Designing a minibinder against a PLD phosphodiesterase domain protein

The target is a PLD phosphodiesterase domain-containing protein from an Omnitrophica bacterium, possibly just one domain of it.

Target sequence: MALTKNRLPVGDWLTGAIKPNQVNVGTTPTPLPTTALNHRRSIIVYNNGSNTVYLGDANVTVGNGLPMPPGGSYSFKLDVGVVLYGVVASGTEDVRILEGS

The starting binder is a helical protein of 94 residues: SEWEELKEFIKEFLEGAKKNDEGFKQLVEPIVDIMFDTFEVLLEKHGVDDDEYKEKFEDLVEELKSINITKDNVEEIMELFKEMIDIMEEVVNQ

In silico complex, binder last:
Amino acid sequence: MALTKNRLPVGDWLTGAIKPNQVNVGTTPTPLPTTALNHRRSIIVYNNGSNTVYLGDANVTVGNGLPMPPGGSYSFKLDVGVVLYGVVASGTEDVRILEGS
Amino acid sequence: SEWEELKEFIKEFLEGAKKNDEGFKQLVEPIVDIMFDTFEVLLEKHGVDDDEYKEKFEDLVEELKSINITKDNVEEIMELFKEMIDIMEEVVNQ
Repeated sequence: MALTKNRLPVGDWLTGAIKPNQVNVGTTPTPLPTTALNHRRSIIVYNNGSNTVYLGDANVTVGNGLPMPPGGSYSFKLDVGVVLYGVVASGTEDVRILEGS
Repeated sequence: SEWEELKEFIKEFLEGAKKNDEGFKQLVEPIVDIMFDTFEVLLEKHGVDDDEYKEKFEDLVEELKSINITKDNVEEIMELFKEMIDIMEEVVNQ
């Protein structure tokens, strides 16, 4: 059974980590999270605040973003090179994040 | 430890989601997916050939699927997540 000692080459593309994060999303596009998990394959975002957070890219606005109401969440299969942003109409909202690699 | 911090984060995550049953369920299911996907990578990276770890983890996923995922079951769901995280930690420490 020594033939099973060799591992599949997963280190370049898969790292097997789960990373939690929290970001206060404001009125300018705010990256979710500030620093992405290396080799991220998936992300969960959750609006723990009291007002809608709008999701998109670096140019997101409250007029063009995907609305995530309070208590709402989205799950995406996003490589680390794709940066998700949030924005709010006023103040800040508490966004919780879980990334998987 | 990072594993204990992850447990505490997920507990806070679920407690925040208790605002309604639909939102709670929408959050729990992707978390299970992330844990299962991560577990499979960890088995491969650490050369774990022992099916017992995989069977234990899969039994926990099946147990979670068999319960009614609601905000009233947070403690049970969290205990299942803690056990999943403990198995991942054991695999990493092989």

The site lies mostly on the target's strands. It offers nonpolar side chains at I18, P20, I44, Y46 and L98, with polar and charged residues such as S75, K77 and R96 around them. The binder meets it mainly through helices 1 and 2.

All structures and effects on binding here come from a prediction model, not from laboratory tests. Each trial adds mutations to the best design so far, called the reference. Mutations always belong to the binder.

What does I31M+I34Q+L42F+E44F do to the binder's predicted affinity?

Result: It lowers it. Binder Q34 keeps the old contacts with target I18 and I44 and adds hydrogen bonds to S42 and the L98 backbone. Binder M31 and F42 keep their partners, while F44 makes no steady contact. The new bonds may not repay the cost of placing a polar amide among nonpolar residues, though no mutation is isolated.

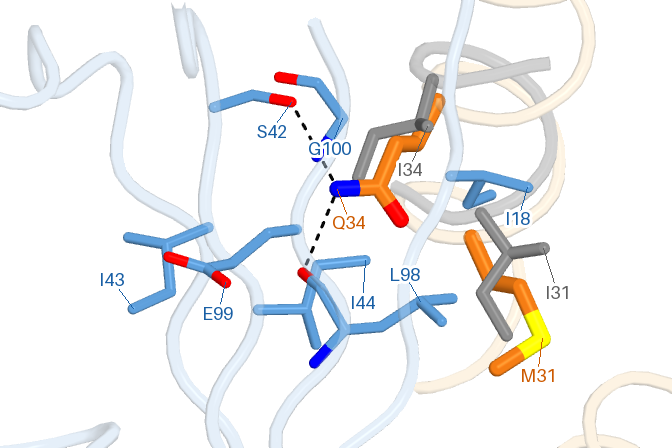
I34Q and I31M near target I18, S42, I44 and L98, with old side chains gray, new ones orange and target residues blue. Dashes in these pictures mark polar contacts in a single prediction; the description keeps to bonds found in a majority of the models.

Does I34M+M78V reduce how well the binder is predicted to hold the target?

Result: No, the hold becomes firmer. Binder I34 touches only target I18 and I44, whereas M34 also reaches S42, I43, L98, E99 and G100. Its long, flexible, nonpolar side chain seems to suit this patch. Position 78, in helix 4, makes no steady target contact either way, so M34 is the likelier cause. This design becomes the reference.

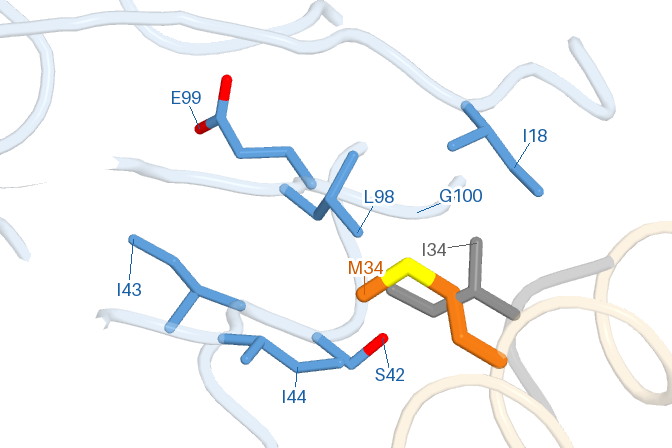
I34M with target I18, S42, I44, L98 and G100.

Predicted verdict on F9Y+I31A+V41D+L42T?

Result: Strongly detrimental. Binder Y9 loses target L98, the small A31 only grazes I44 and L98, and T42 leaves target G16. Binder D41 trades packing on target L14 and G16 for a salt bridge with R41, and the binder shifts position. The lost nonpolar packing probably outweighs the new charge pair.

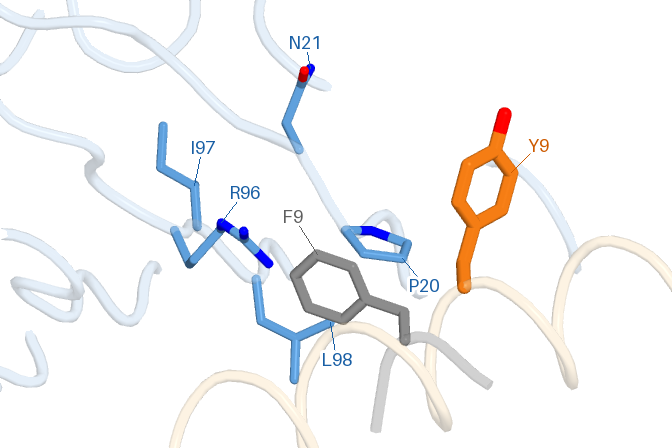
F9Y with target P20, N21, R96, I97 and L98.

What does Q26Y+M34F+L42H+E44M do to computed affinity?

Result: It lowers it sharply. Binder F34 keeps most of methionine's partners but loses target I43, and H42 adds a hydrogen bond to the target G16 backbone. Binder Y26 and M44 make no steady contact, and the salt bridge from binder D37 to target K77 disappears. A rigid ring may fit poorly at 34, but these modest changes do not fully explain the drop.

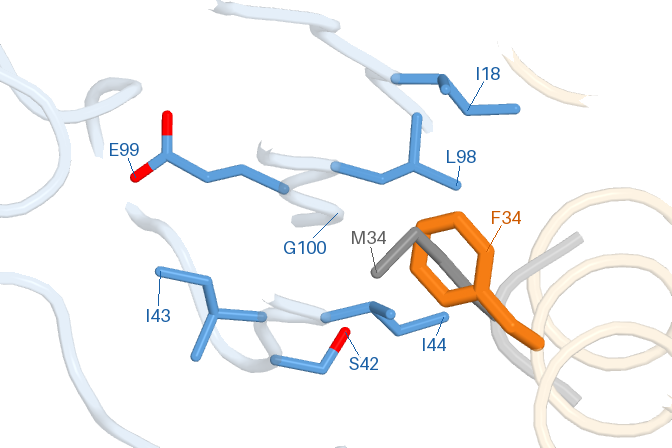
M34F with target I18, I43, I44 and L98.

Does A17I+M34F weaken the modelled hold on the target?

Result: Yes, greatly, and the binder has no reliable placement from which to read new contacts. In the reference, binder A17 sits against target Y46 and M34 lies between target I18, I44 and L98. Both replacements are bulkier, so crowding at either spot is plausible.

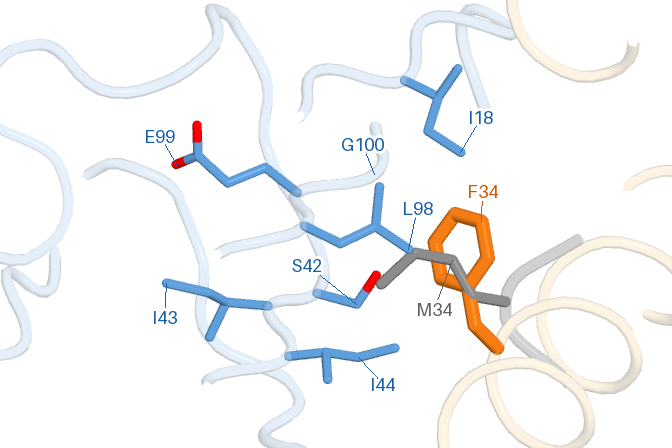
M34F with target I18, S42, I44 and L98.

Predicted verdict on M35I+I77V?

Result: Detrimental. Binder I35 touches target I18 just as methionine does, and position 77 has no steady target contact. Elsewhere, binder L6 loses target P20 and binder I10 loses target L98, while binder F13 gains target I44. Helix 1 may settle differently, but the contacts do not show which mutation is responsible.

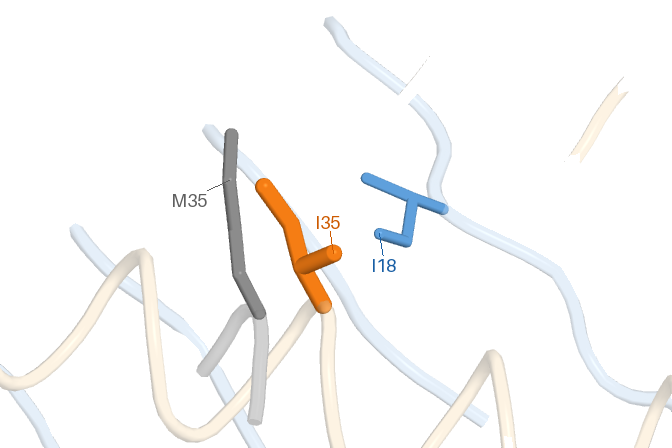
M35I with target I18.

What does F13M do to the binder's expected affinity?

Result: It raises it greatly. Binder M13 touches the same target residues as phenylalanine: Y46, R96 and L98. Nearby, binder F9 gains target R96 and binder I10 loses target L98. The mutation stands alone, so the credit is its own. With the partners unchanged, the inference is that a flexible chain fits among them better than a flat ring. This is the new reference.

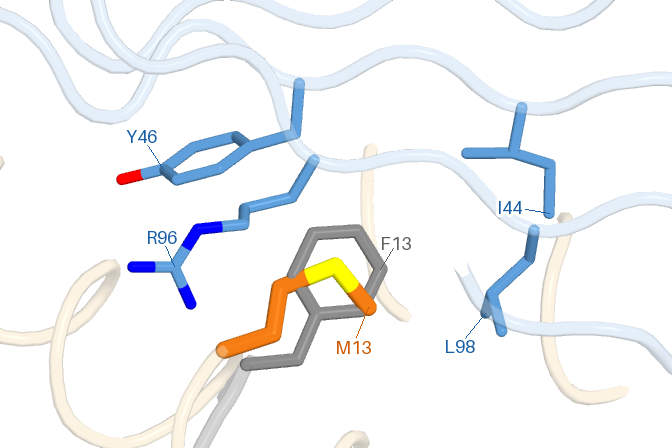
F13M with target I44, Y46, R96 and L98.

Does V41T+K45F loosen the predicted hold?

Result: No, it is essentially unaffected. Binder T41, similar in shape to valine, stays against target L14 and G16 and adds a hydrogen bond to R41. Binder F45 rests on target T15, as lysine does. Outside helix 2, binder N20 loses target G71. This edge of the site appears tolerant, and the reference stays.

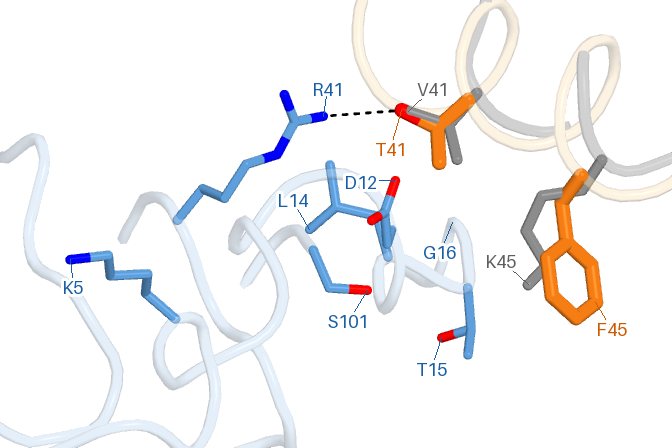
V41T and K45F with target L14, T15, G16 and R41.

Computed verdict on F9E+M34L?

Result: Strongly detrimental. Binder F9 spans target P20, N21, R96, I97 and L98, but E9 retains only P20. The shorter, branched L34 loses target S42 and E99, and binder M13 loses target Y46. Both mutations thin the packing, and a charge probably suits the largely nonpolar surroundings of position 9 poorly.

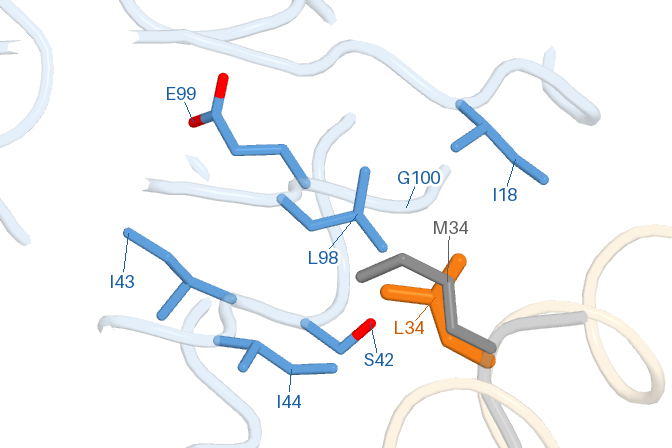
M34L with target I18, S42, I44, L98 and E99.

What does F9Y+P30A do to predicted affinity?

Result: It lowers it. Binder Y9 forms hydrogen bonds to the backbone of target N21 and I97, but no longer packs against R96 or I97. Binder A30 keeps target I44 and loses S75. Again, added hydrogen bonds do not seem to make up for lost packing, though either mutation could be the cause.

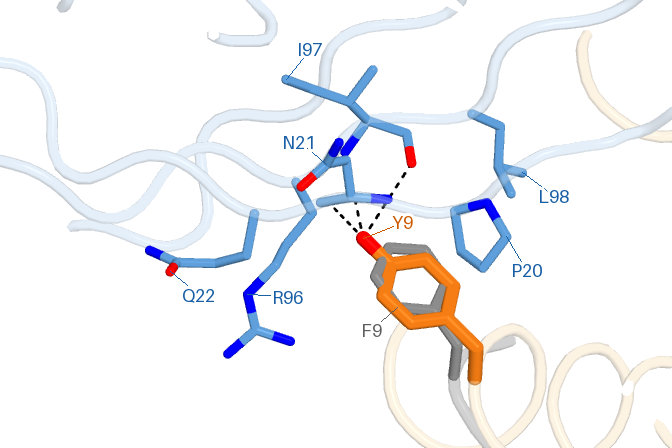
F9Y with target P20, N21, R96, I97 and L98.

Does A17S+N20G+E22Q+I31K reduce how well the binder is expected to hold on?

Result: Yes, severely, and no dependable bound arrangement emerges. In the reference, binder A17 touches target Y46, binder N20 touches target G71, and binder E22 has no steady partner. Binder I31 lies against target I44 and L98, so a lysine charge there is a natural suspect, although untested alone.

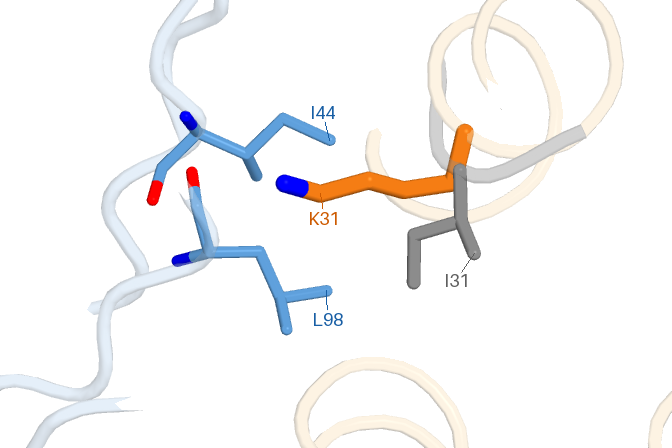
I31K with target I44 and L98, the variant overlaid on the earlier design's pose.

Predicted verdict on F9M+I10M+M34W+E44D?

Result: Strongly detrimental, with the binder's position too uncertain to assign contacts. The mutations remove the broadly packed ring of binder F9 and put a very large one at 34, which may overfill the space by target I18, I44 and L98. Binder I10 and E44 contribute little direct contact in the reference.

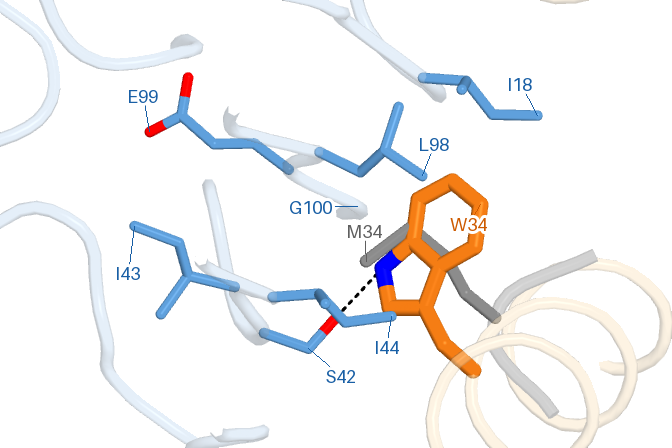
M34W with target I18, I44, L98 and G100.

What does D37T do to modelled affinity?

Result: Nothing meaningful; it holds steady. Here binder D37 only brushes target R41, and T37 has no steady partner. Although D37 pairs with target K77 in some models, its charge appears dispensable. The reference is unchanged.

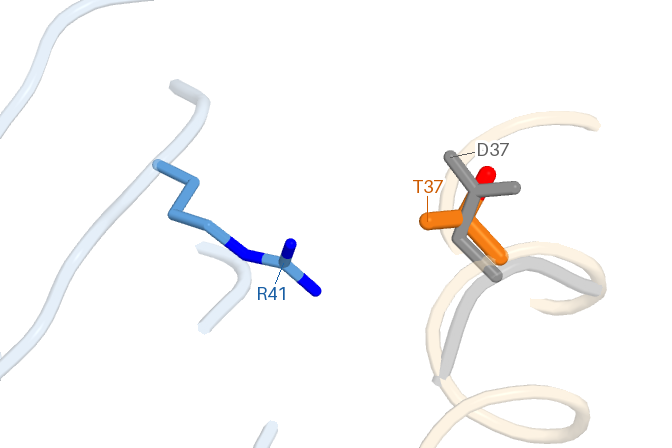
D37T with target R41.

Does G16S+T38E reduce the predicted hold?

Result: No, it stays about the same. Where binder G16 only skims target Y46 and N48, S16 hydrogen bonds to both. Binder E38 gives up target A17 but gains a salt bridge with R41 and a hydrogen bond to the S101 backbone. These bonds may only offset the cost of taking polar groups out of water. Neither mutation is kept.

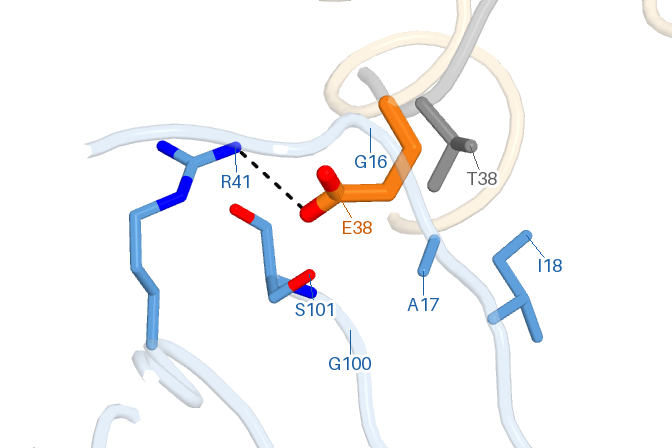
T38E with target A17, I18, R41 and S101.

Computed verdict on G23N+P30Q+M35I+K45V?

Result: Beneficial. Binder G23 has no steady contact, but N23 hydrogen bonds to the target G71 backbone as binder N20 lets go of that residue. Binder Q30 keeps proline's contacts with target I44 and S75, adds S73 and Y74, and hydrogen bonds to S73. Binder Q26 also bonds to the target S73 backbone. Binder I35 stays on target I18, and V45 meets target L14 instead of T15.

The amides plausibly suit this strand's exposed polar groups while preserving the packing, but no single mutation can claim the gain. M35I has now appeared in both a loss and a gain. All four mutations enter the reference.

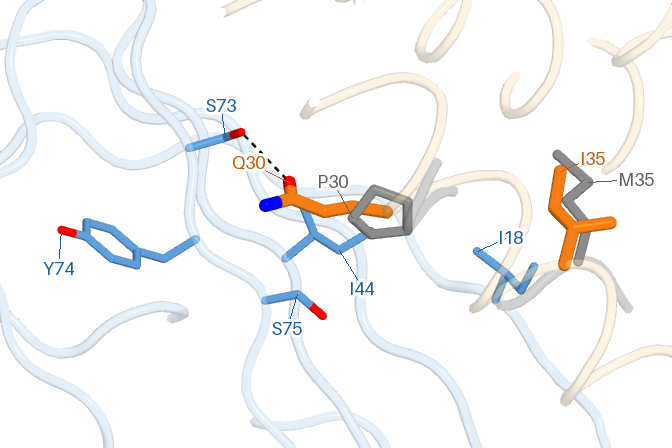
P30Q and M35I with target I18, I44, S73, Y74 and S75.

What does I31W+V41T do to predicted affinity?

Result: It lowers it sharply. Binder W31 touches target I44 instead of L98, binder A17 loses target Y46, and binder N23 loses target G71. Binder T41 keeps its packing and bonds to target R41, as in the earlier neutral trial. That points to tryptophan's bulk as the likelier problem.

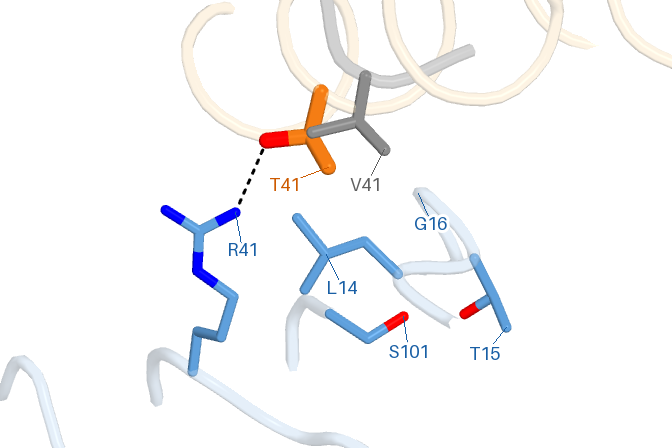
V41T with target L14, G16 and R41.

The best design overall carries F13M+G23N+P30Q+I34M+M35I+K45V+M78V. It is predicted to bind far better than the start, with a confidently modelled interface.

Final sequence: SEWEELKEFIKEMLEGAKKNDENFKQLVEQIVDMIFDTFEVLLEVHGVDDDEYKEKFEDLVEELKSINITKDNVEEIVELFKEMIDIMEEVVNQ

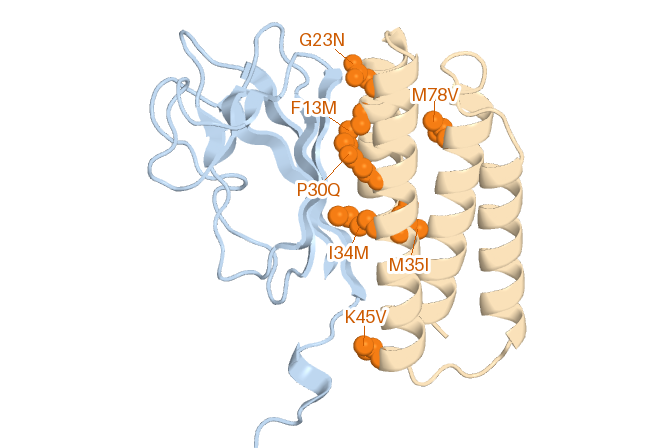
The final complex, with the target pale blue, the binder pale orange and side chains that differ from the start as orange spheres.

What does this target want? The predictions favor close nonpolar packing across target I18, P20, I44, Y46 and L98. On the binder, that means phenylalanine at 9, isoleucine at 31 and flexible methionines at 13 and 34, with M13 the best supported choice. They also favor keeping a small alanine at binder 17 against target Y46, and amides at binder 23 and 30 facing target G71 and S73. Binder 37 and 45 appear more forgiving, and 41 tolerates threonine.

The predictions argue against large rings at binder 31 and 34, polar or charged replacements at 9 and 31, and trading packing for hydrogen bonds or salt bridges. These warnings rest on combined mutations, so each position's share remains an inference.